# Mutating a minibinder against an Actinomycetota virulence factor domain

A tryptophan on a β-strand, flanked by small hydrophobic side chains and the face of a helix, was the landmark of this site. The target was a virulence factor domain-containing protein from Actinomycetota, possibly a single domain of it, and the binder was a 91-residue helical minibinder. All structures were computer models, and all effects on binding were predicted from them rather than measured.

Target sequence: MGNRRRRKSELMIISWRDIPAQVTAESGDQREKLLLSDRFQHAIDRAATVAGLTETSAYVQEWRRHPEPLSGDLETELVALVRSLEERYDSDALESLVRNGGLAEDFADSQDTQDGPSGSGRQEKDQT

Starting binder sequence: SRYRIYRLAEEISKKFEELAKKGDKERAIDAVIEFLSDYDDDLAEYIREKFGFKSYYYENYSAEQLLRRVLRYLILYLLDEDYELEEEEEQ

The two are predicted to dock like this:
Amino acid sequence: MGNRRRRKSELMIISWRDIPAQVTAESGDQREKLLLSDRFQHAIDRAATVAGLTETSAYVQEWRRHPEPLSGDLETELVALVRSLEERYDSDALESLVRNGGLAEDFADSQDTQDGPSGSGRQEKDQT
Amino acid sequence: SRYRIYRLAEEISKKFEELAKKGDKERAIDAVIEFLSDYDDDLAEYIREKFGFKSYYYENYSAEQLLRRVLRYLILYLLDEDYELEEEEEQ
Repeated sequence: MGNRRRRKSELMIISWRDIPAQVTAESGDQREKLLLSDRFQHAIDRAATVAGLTETSAYVQEWRRHPEPLSGDLETELVALVRSLEERYDSDALESLVRNGGLAEDFADSQDTQDGPSGSGRQEKDQT
Repeated sequence: SRYRIYRLAEEISKKFEELAKKGDKERAIDAVIEFLSDYDDDLAEYIREKFGFKSYYYENYSAEQLLRRVLRYLILYLLDEDYELEEEEEQ
């Protein structure tokens, strides 16, 4: 069962696979959008090529939406979310996504956090 | 719906590629905008503002790169609209 009304107060992150492209904000009759900077747009183009998704139908199927709550001022929260995404996805993060065809590494950074480096986190270069 | 987006994306790709093969990327963009104006005037205006009169896109990008950018903006527009339609249809 979906929403009771179509005009929820929400921010929406629109991504190609795991690469953000745009944020849309809607509250009542107010709707605004901000495109992420060109480096994200270029990363999406590169990632699609790396993934081999050059046919139109294959490419368009990978677009995703991720809702986020909007509780305060629409313009303020829209700009803040865009800035947050711009900061979180630095050039190294985007390059990693591109190399992996637009897909984030499968929980590599969040694999079992309790067992992260707490044990002997040394690589073979130290122990063996 | 997603099907509507896919069908429109395929039609635009076909029209764009027909003209771009002749080396006329500007006419390819113009033809896409004209096609969209018969479909949705607001969408056509949105695309025109992204690509109209911007020689940078025509000179610095290959036809395949231009098409991908056109498709990206088209999808960003329609996917947001599709989100609203999906919510209403579930009622």

The binder's fifth helix lay across that tryptophan, target Trp63, presenting Arg68, Leu71, Arg72, Ile75, Leu76, Leu79 and Asp80. Its first helix reached the target through Arg2, Tyr6, Glu10 and Ser13. A script chose the binder mutations, and each variant was compared with its parent, the best design up to that point.

## Leu71Met + Leu76Lys

The Leu71Met + Leu76Lys variant was predicted to bind far more weakly than the parent. Binder Leu71 had rested against target Thr56 and Tyr59, and Leu76 against Ile14, Ala21, Gln22 and Trp63. The variant could not be placed reliably, so its contacts were unknown. A lysine charge in that largely nonpolar patch was a plausible cause, though methionine may have contributed.

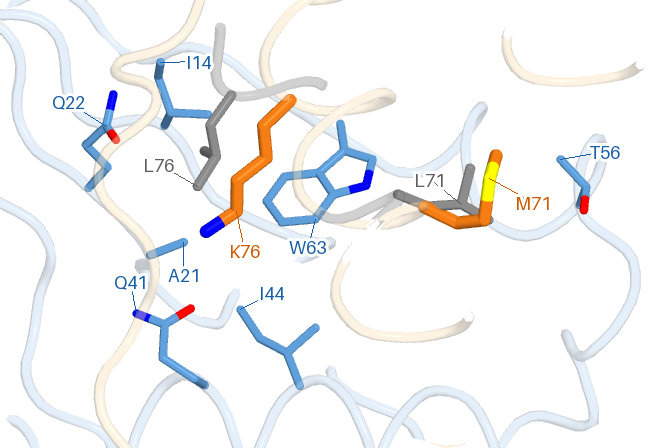
Leu71Met + Leu76Lys laid onto the parent's pose near target Ile14, Thr56 and Trp63, with old side chains gray, new ones orange and target residues blue. In every panel, a dashed line is a polar contact in that particular model; only those that persist from model to model count as bonds in the text.

## Leu76Glu + Leu79Val

For Leu76Glu + Leu79Val, the computed verdict was weakened binding. Glu76 retained only target Gln22 from leucine's patch, while Val79 still touched target Arg65 but lost the backbone hydrogen bond to it. The binder moved, and its salt bridges to target Asp45 and Arg31 broke. Charge at position 76 was again suspect, but was not tested alone.

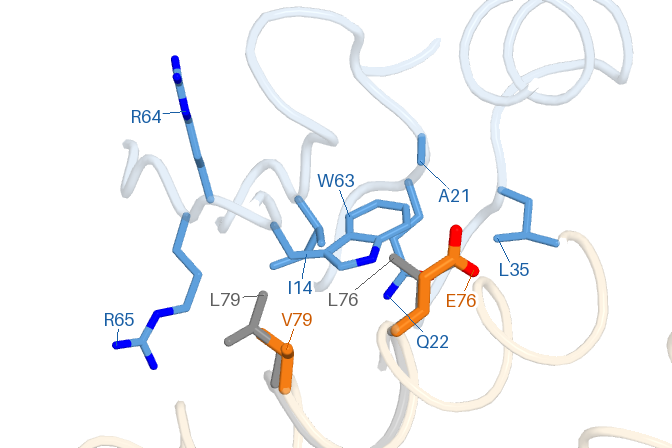
Leu76Glu + Leu79Val near target Ile14, Gln22, Trp63 and Arg65.

## Leu71Ala

Computationally, the binder carrying Leu71Ala compared unfavorably with the parent. Alanine kept contact with target Tyr59 but no longer reached Thr56. The binder repositioned, and its Arg2 lost a hydrogen bond to the backbone of target Trp63. Leucine's bulk apparently helped seat the helix.

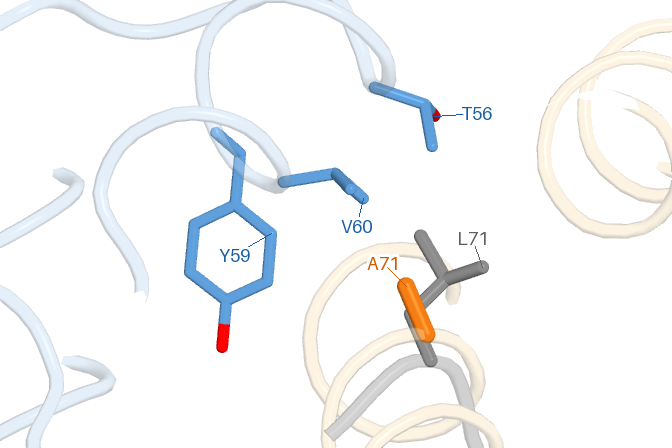
Leu71Ala beside target Thr56, Tyr59 and Val60.

## Arg72Ile

Arg72Ile was probably a neutral change, according to the models. Arginine had formed a hydrogen bond with target Gln41 and a salt bridge with Asp45. Isoleucine gave these up and nestled against Gln41, Ile44 and Trp63, while binder Arg69 picked up a salt bridge to target Asp38. These gains may have offset the losses.

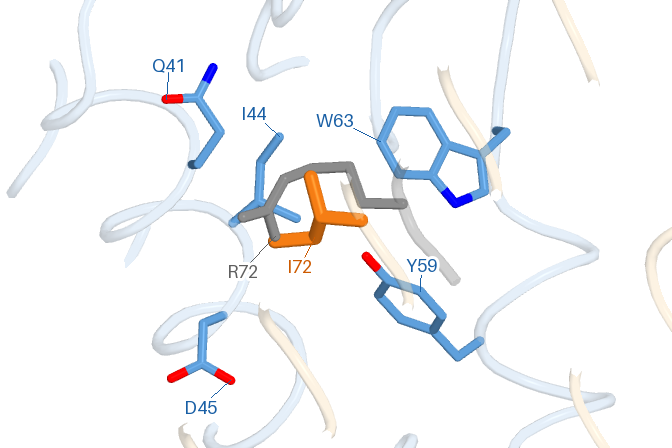
Arg72Ile among target Gln41, Ile44, Asp45 and Trp63.

## Arg69Ile

With Arg69Ile, the binder was predicted to hold the target more tightly, and this variant became the parent. Both arginine and isoleucine only grazed target Asp45. Elsewhere, binder Arg2 no longer sat close to the like charge of target Arg65, but binder Leu79 also lost contact with that residue. The contacts did not clearly explain the gain.

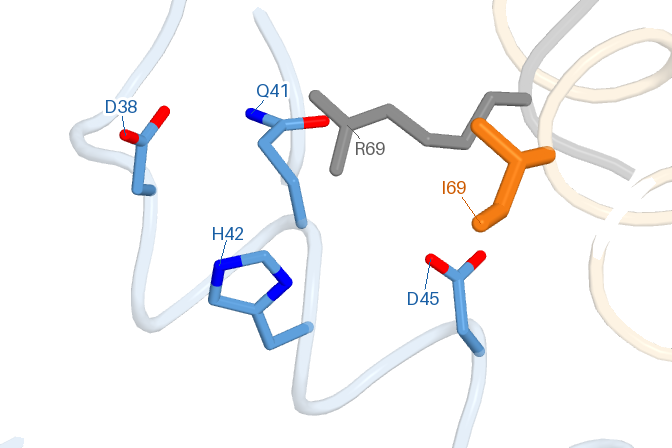
Arg69Ile near target Asp38, Gln41, His42 and Asp45.

## Tyr83Glu

The Tyr83Glu variant had modelled binding on par with the new parent's. In the binder's tail, Tyr83 had leaned against target Lys8, whereas glutamate formed a salt bridge with Arg65. An ion pair from a presumably mobile loop seemed worth no more than the contact it replaced.

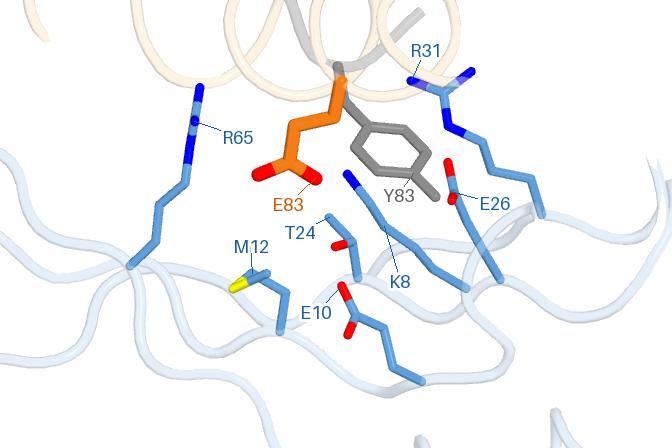
Tyr83Glu near target Lys8, Met12 and Arg65.

## Arg68Lys

Arg68Lys left predicted binding unchanged. Arginine had lain against target Ala48 and Tyr59 and donated a hydrogen bond to Thr49. Lysine kept Ala48 and bonded to the Leu53 backbone instead. Either long, basic side chain could apparently find a polar partner here.

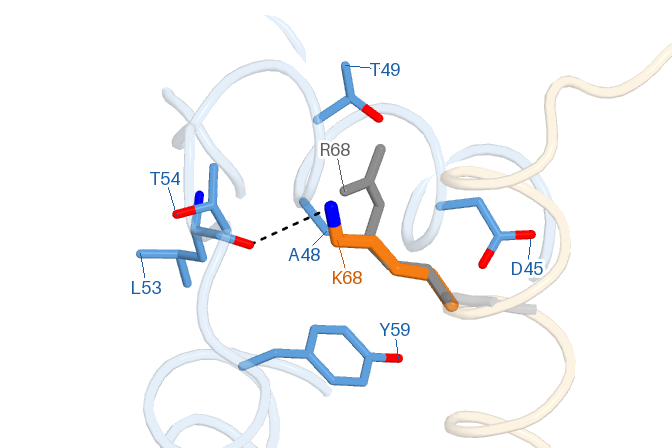
Arg68Lys beside target Ala48, Thr49, Leu53 and Tyr59.

## Tyr83Ile

In the calculations, the binder with Tyr83Ile bound comparably to the parent. Isoleucine lost the contact with target Lys8 and merely brushed Thr24 and Arg65. With aromatic, acidic and aliphatic residues all performing alike, position 83 appeared to contribute little.

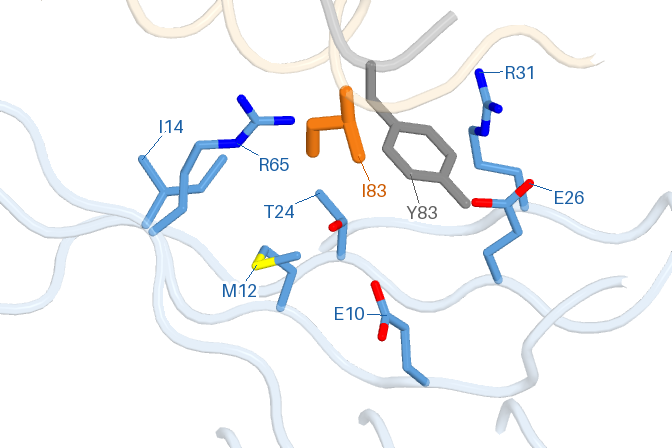
Tyr83Ile near target Met12, Thr24 and Arg65.

## Leu71Trp + Arg72Leu

Leu71Trp + Arg72Leu probably made a worse binder, by the prediction. Trp71 added target Thr54 to leucine's contacts, while Leu72 stayed against Gln41 and Trp63 without arginine's polar bonds. The binding geometry changed: binder Tyr6 slid from target Val60 and Gln61 to Thr56 and Ser57, and binder Ser13 lost its hydrogen bond to Thr56. Since isoleucine had been tolerated at 72, the bulky tryptophan was the likelier cause.

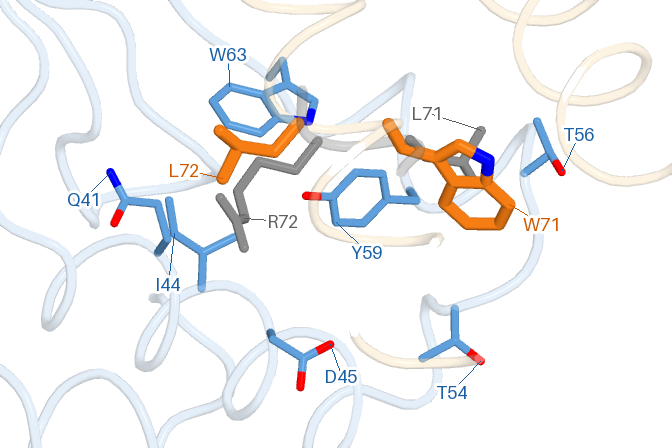
Leu71Trp + Arg72Leu against target Gln41, Thr54, Thr56, Tyr59 and Trp63.

## Ser13Gly + Lys54Met

Given Ser13Gly + Lys54Met, the binder was expected to hold the target more loosely. Glycine removed the first helix's hydrogen bond to target Thr56, and binder Tyr6 lost contact with Gln61. Binder position 54 had no consistent target partner as either residue. The missing hydroxyl and glycine's poor helix propensity were plausible causes, though an indirect effect of Met54 remained possible.

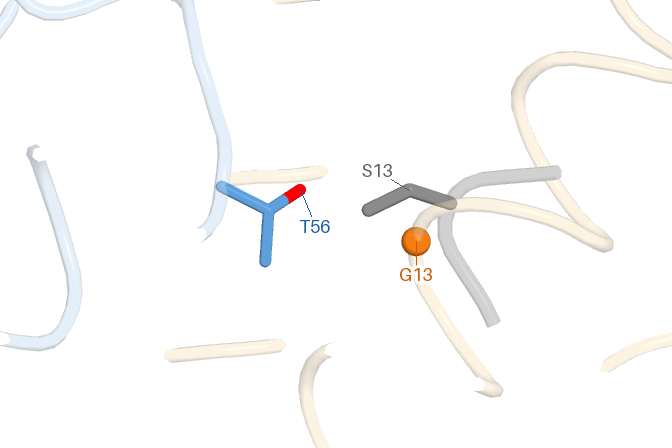
Ser13Gly beside target Thr56.

## Leu71Asn + Leu76Tyr

The Leu71Asn + Leu76Tyr variant showed much weaker computed binding than the parent. Asn71 lost target Tyr59 and scarcely reached Thr56. Tyr76 kept Ala21 and Trp63, traded Ile14 and Gln22 for Leu35, and hydrogen-bonded to Gln41. That bond apparently could not make up for replacing both leucines, although their separate costs were unknown.

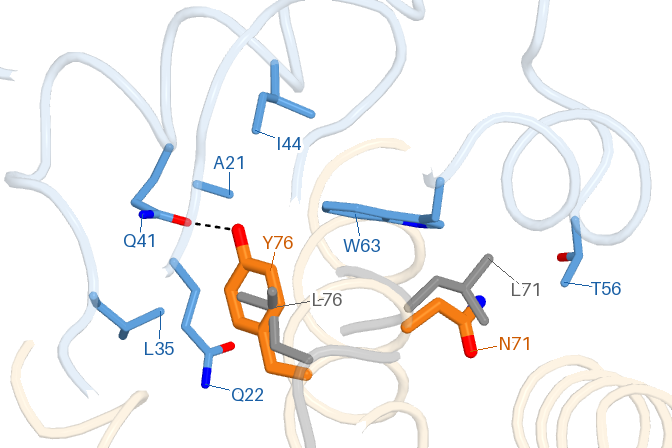
Leu71Asn + Leu76Tyr among target Ala21, Leu35, Gln41, Thr56 and Trp63.

## Arg72Ser + Ile75Leu

For Arg72Ser + Ile75Leu, the prediction was no change in binding. Ser72 hydrogen-bonded to target Gln41 and Tyr59 and still touched Trp63, while binder Arg68 took over the salt bridge to Asp45. Leu75 kept isoleucine's contacts with target Val60 and Trp63 but lost Tyr59. A neighboring arginine again seemed to compensate for losing Arg72.

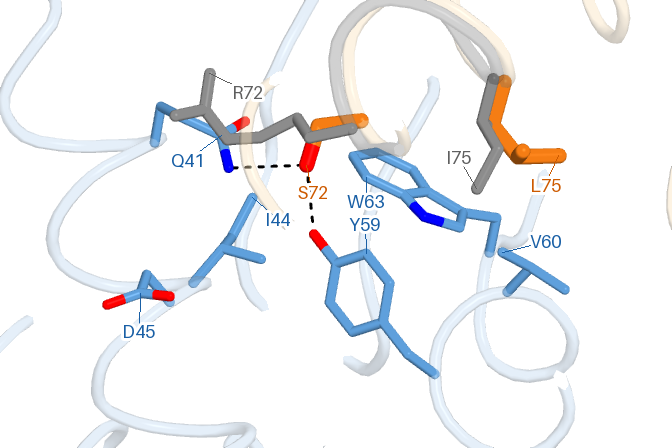
Arg72Ser + Ile75Leu near target Gln41, Asp45, Tyr59, Val60 and Trp63.

## Glu10Lys + Glu87Leu

As modelled, the binder carrying Glu10Lys + Glu87Leu matched the parent. Glu10 had rested against target Thr56, which lysine only skimmed. In the tail, Glu87 had faintly touched target Arg6, and leucine found no lasting partner. Neither acidic residue appeared essential.

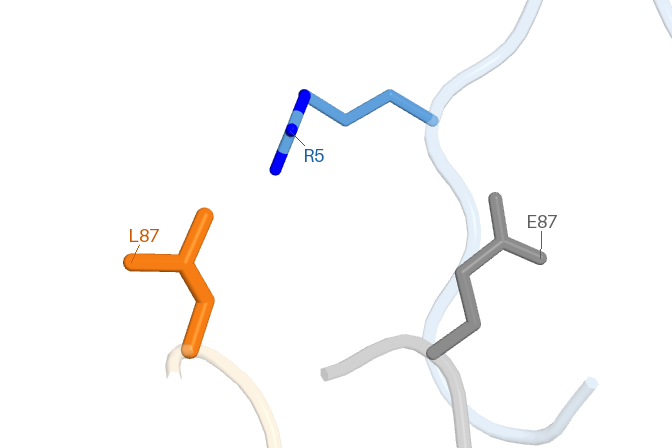
Glu87Leu near target Arg5, with the old binder laid onto the new pose.

## Asp80Ala

Asp80Ala probably made a better binder in the models, and it was carried forward alongside Arg69Ile. Aspartate had formed salt bridges with target Arg31 and Lys33, whereas alanine sat lightly near those residues, Gln22 and Thr24. Binder Glu84 also lost its bridge to Arg31, while Tyr6 gained contact with target Ser57. The contacts offered no clear explanation, but alanine favors helices more than aspartate does, and exposed ion pairs often contribute little.

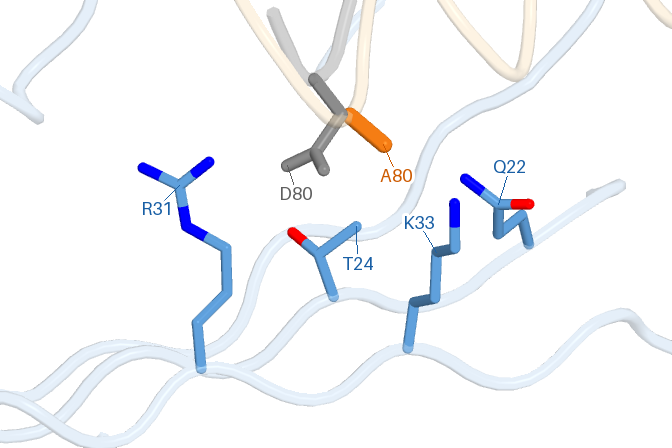
Asp80Ala facing target Gln22, Thr24, Arg31 and Lys33.

## Glu84Ile

With Glu84Ile, the binder was predicted to bind just like its parent. Glu84 by then had no persistent target partner, and isoleucine made only glancing contact with target Arg5. This tail position seemed to offer a hydrophobic residue little to cover.

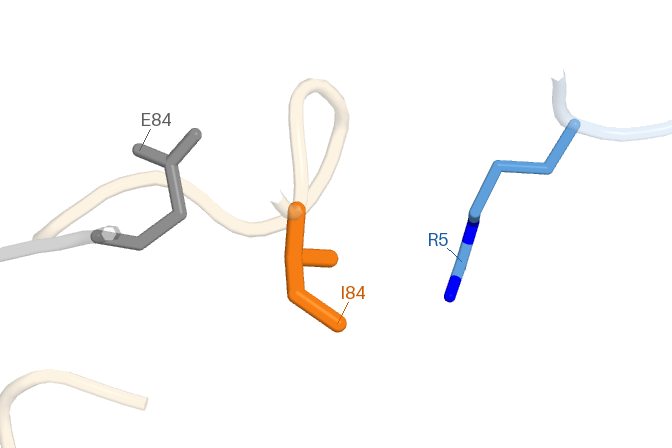
Glu84Ile near target Arg5, with the old binder laid onto the new pose.

## Glu84Tyr

The Glu84Tyr variant was level with the parent in computed binding. Unlike glutamate, tyrosine lay against target Glu26 and Arg31 and hydrogen-bonded to the Ala25 backbone. The cost of ordering a flexible tail may have cancelled the value of these contacts.

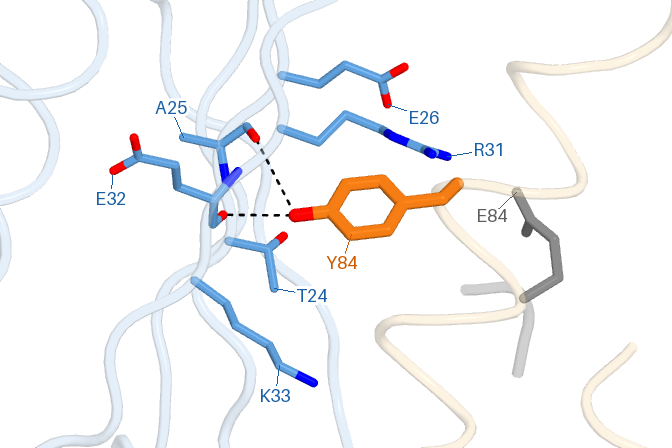
Glu84Tyr near target Ala25, Glu26 and Arg31, with the old binder laid onto the new pose.

## Arg72Lys + Glu81Ile

Arg72Lys + Glu81Ile drew a prediction of unchanged binding. Lysine preserved arginine's hydrogen bonding to target Gln41, its salt bridge with Asp45 and its contact with Trp63. Position 81 hardly reached target Arg31 as either residue, so little changed at the interface.

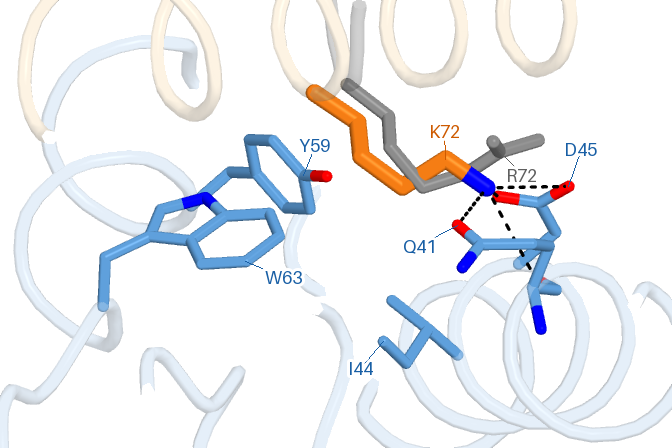
Arg72Lys beside target Gln41, Asp45 and Trp63.

## Leu76Ile + Tyr83Glu

Computationally, the binder with Leu76Ile + Tyr83Glu compared favorably with the parent and replaced it. Ile76 kept target Ala21, Gln22 and Trp63 and exchanged Ile14 for Leu35. Glu83 gave up tyrosine's contacts with target Met12 and Arg65 and drifted toward Arg5 and Arg7, while binder Glu81 gained a salt bridge to Lys33. Tyr83Glu had been neutral in an earlier parent, which hinted at a better fit for isoleucine, but Leu76Ile was never tested alone.

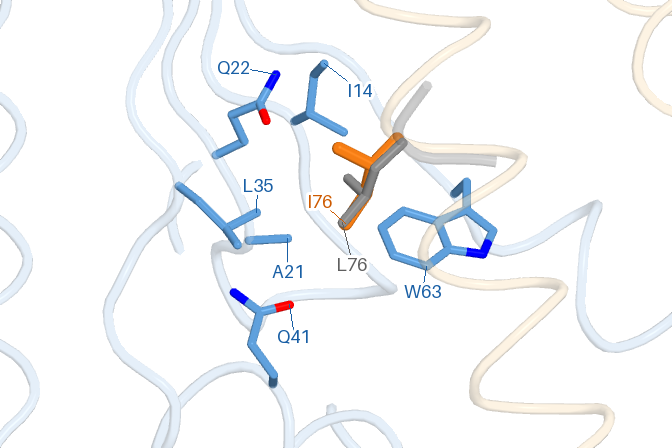
Leu76Ile among target Ile14, Ala21, Gln22, Leu35 and Trp63.

## Glu81Ile

Glu81Ile was probably neutral for predicted binding. In this parent, Glu81 formed salt bridges with target Arg31 and Lys33, and isoleucine left them without any regular contact in their place. As at position 80, pairing with these basic residues seemed dispensable.

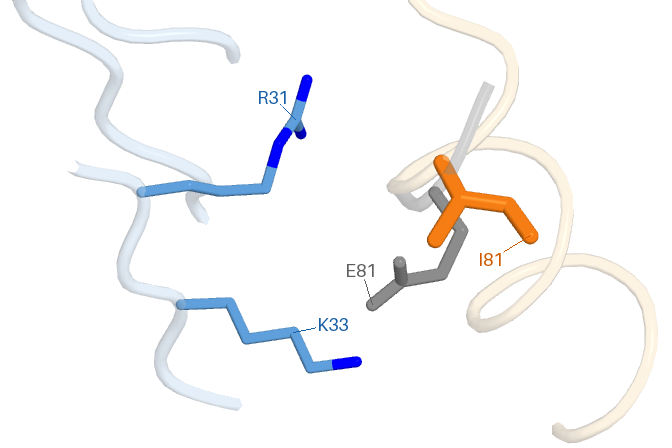
Glu81Ile near target Arg31 and Lys33.

## The resulting design

The best design carried Arg69Ile + Leu76Ile + Asp80Ala + Tyr83Glu. Its interface was modelled with confidence, and it was predicted to bind far better than the starting binder.

Final binder sequence: SRYRIYRLAEEISKKFEELAKKGDKERAIDAVIEFLSDYDDDLAEYIREKFGFKSYYYENYSAEQLLRIVLRYLIIYLLAEDEELEEEEEQ

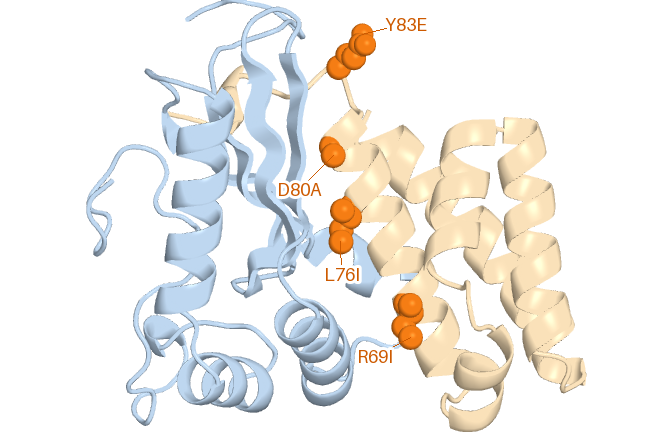
The final complex, with the target pale blue, the binder pale orange and side chains that differ from the start as orange spheres.

## What the predictions favored at this site

The predictions favored medium-sized aliphatic side chains along the binder's fifth helix: leucine at 71 against target Thr56 and Tyr59, isoleucine or leucine at 75 against Val60 and Trp63, and isoleucine or leucine at 76 against Ala21, Gln22 and Trp63. Every variant that replaced Leu71, or put a charged or aromatic residue at 76, fared worse, although only Leu71Ala was tested alone. Leu79 beside target Ile14 and Arg65 looked worth keeping, as did the first helix's Tyr6 against Val60 and Gln61 and its Ser13 hydrogen bond to Thr56.

The surrounding positions were more permissive. Position 68 accepted arginine or lysine, and 72 accepted basic, small polar or branched residues, all of which still touched target Trp63. Isoleucine at 69 and alanine at 80 were preferred to the original charged residues, for uncertain reasons. Tail contacts and salt bridges to target Arg31 and Lys33 brought no evident benefit, so the models argued against pursuing them at the expense of the hydrophobic fit around Trp63.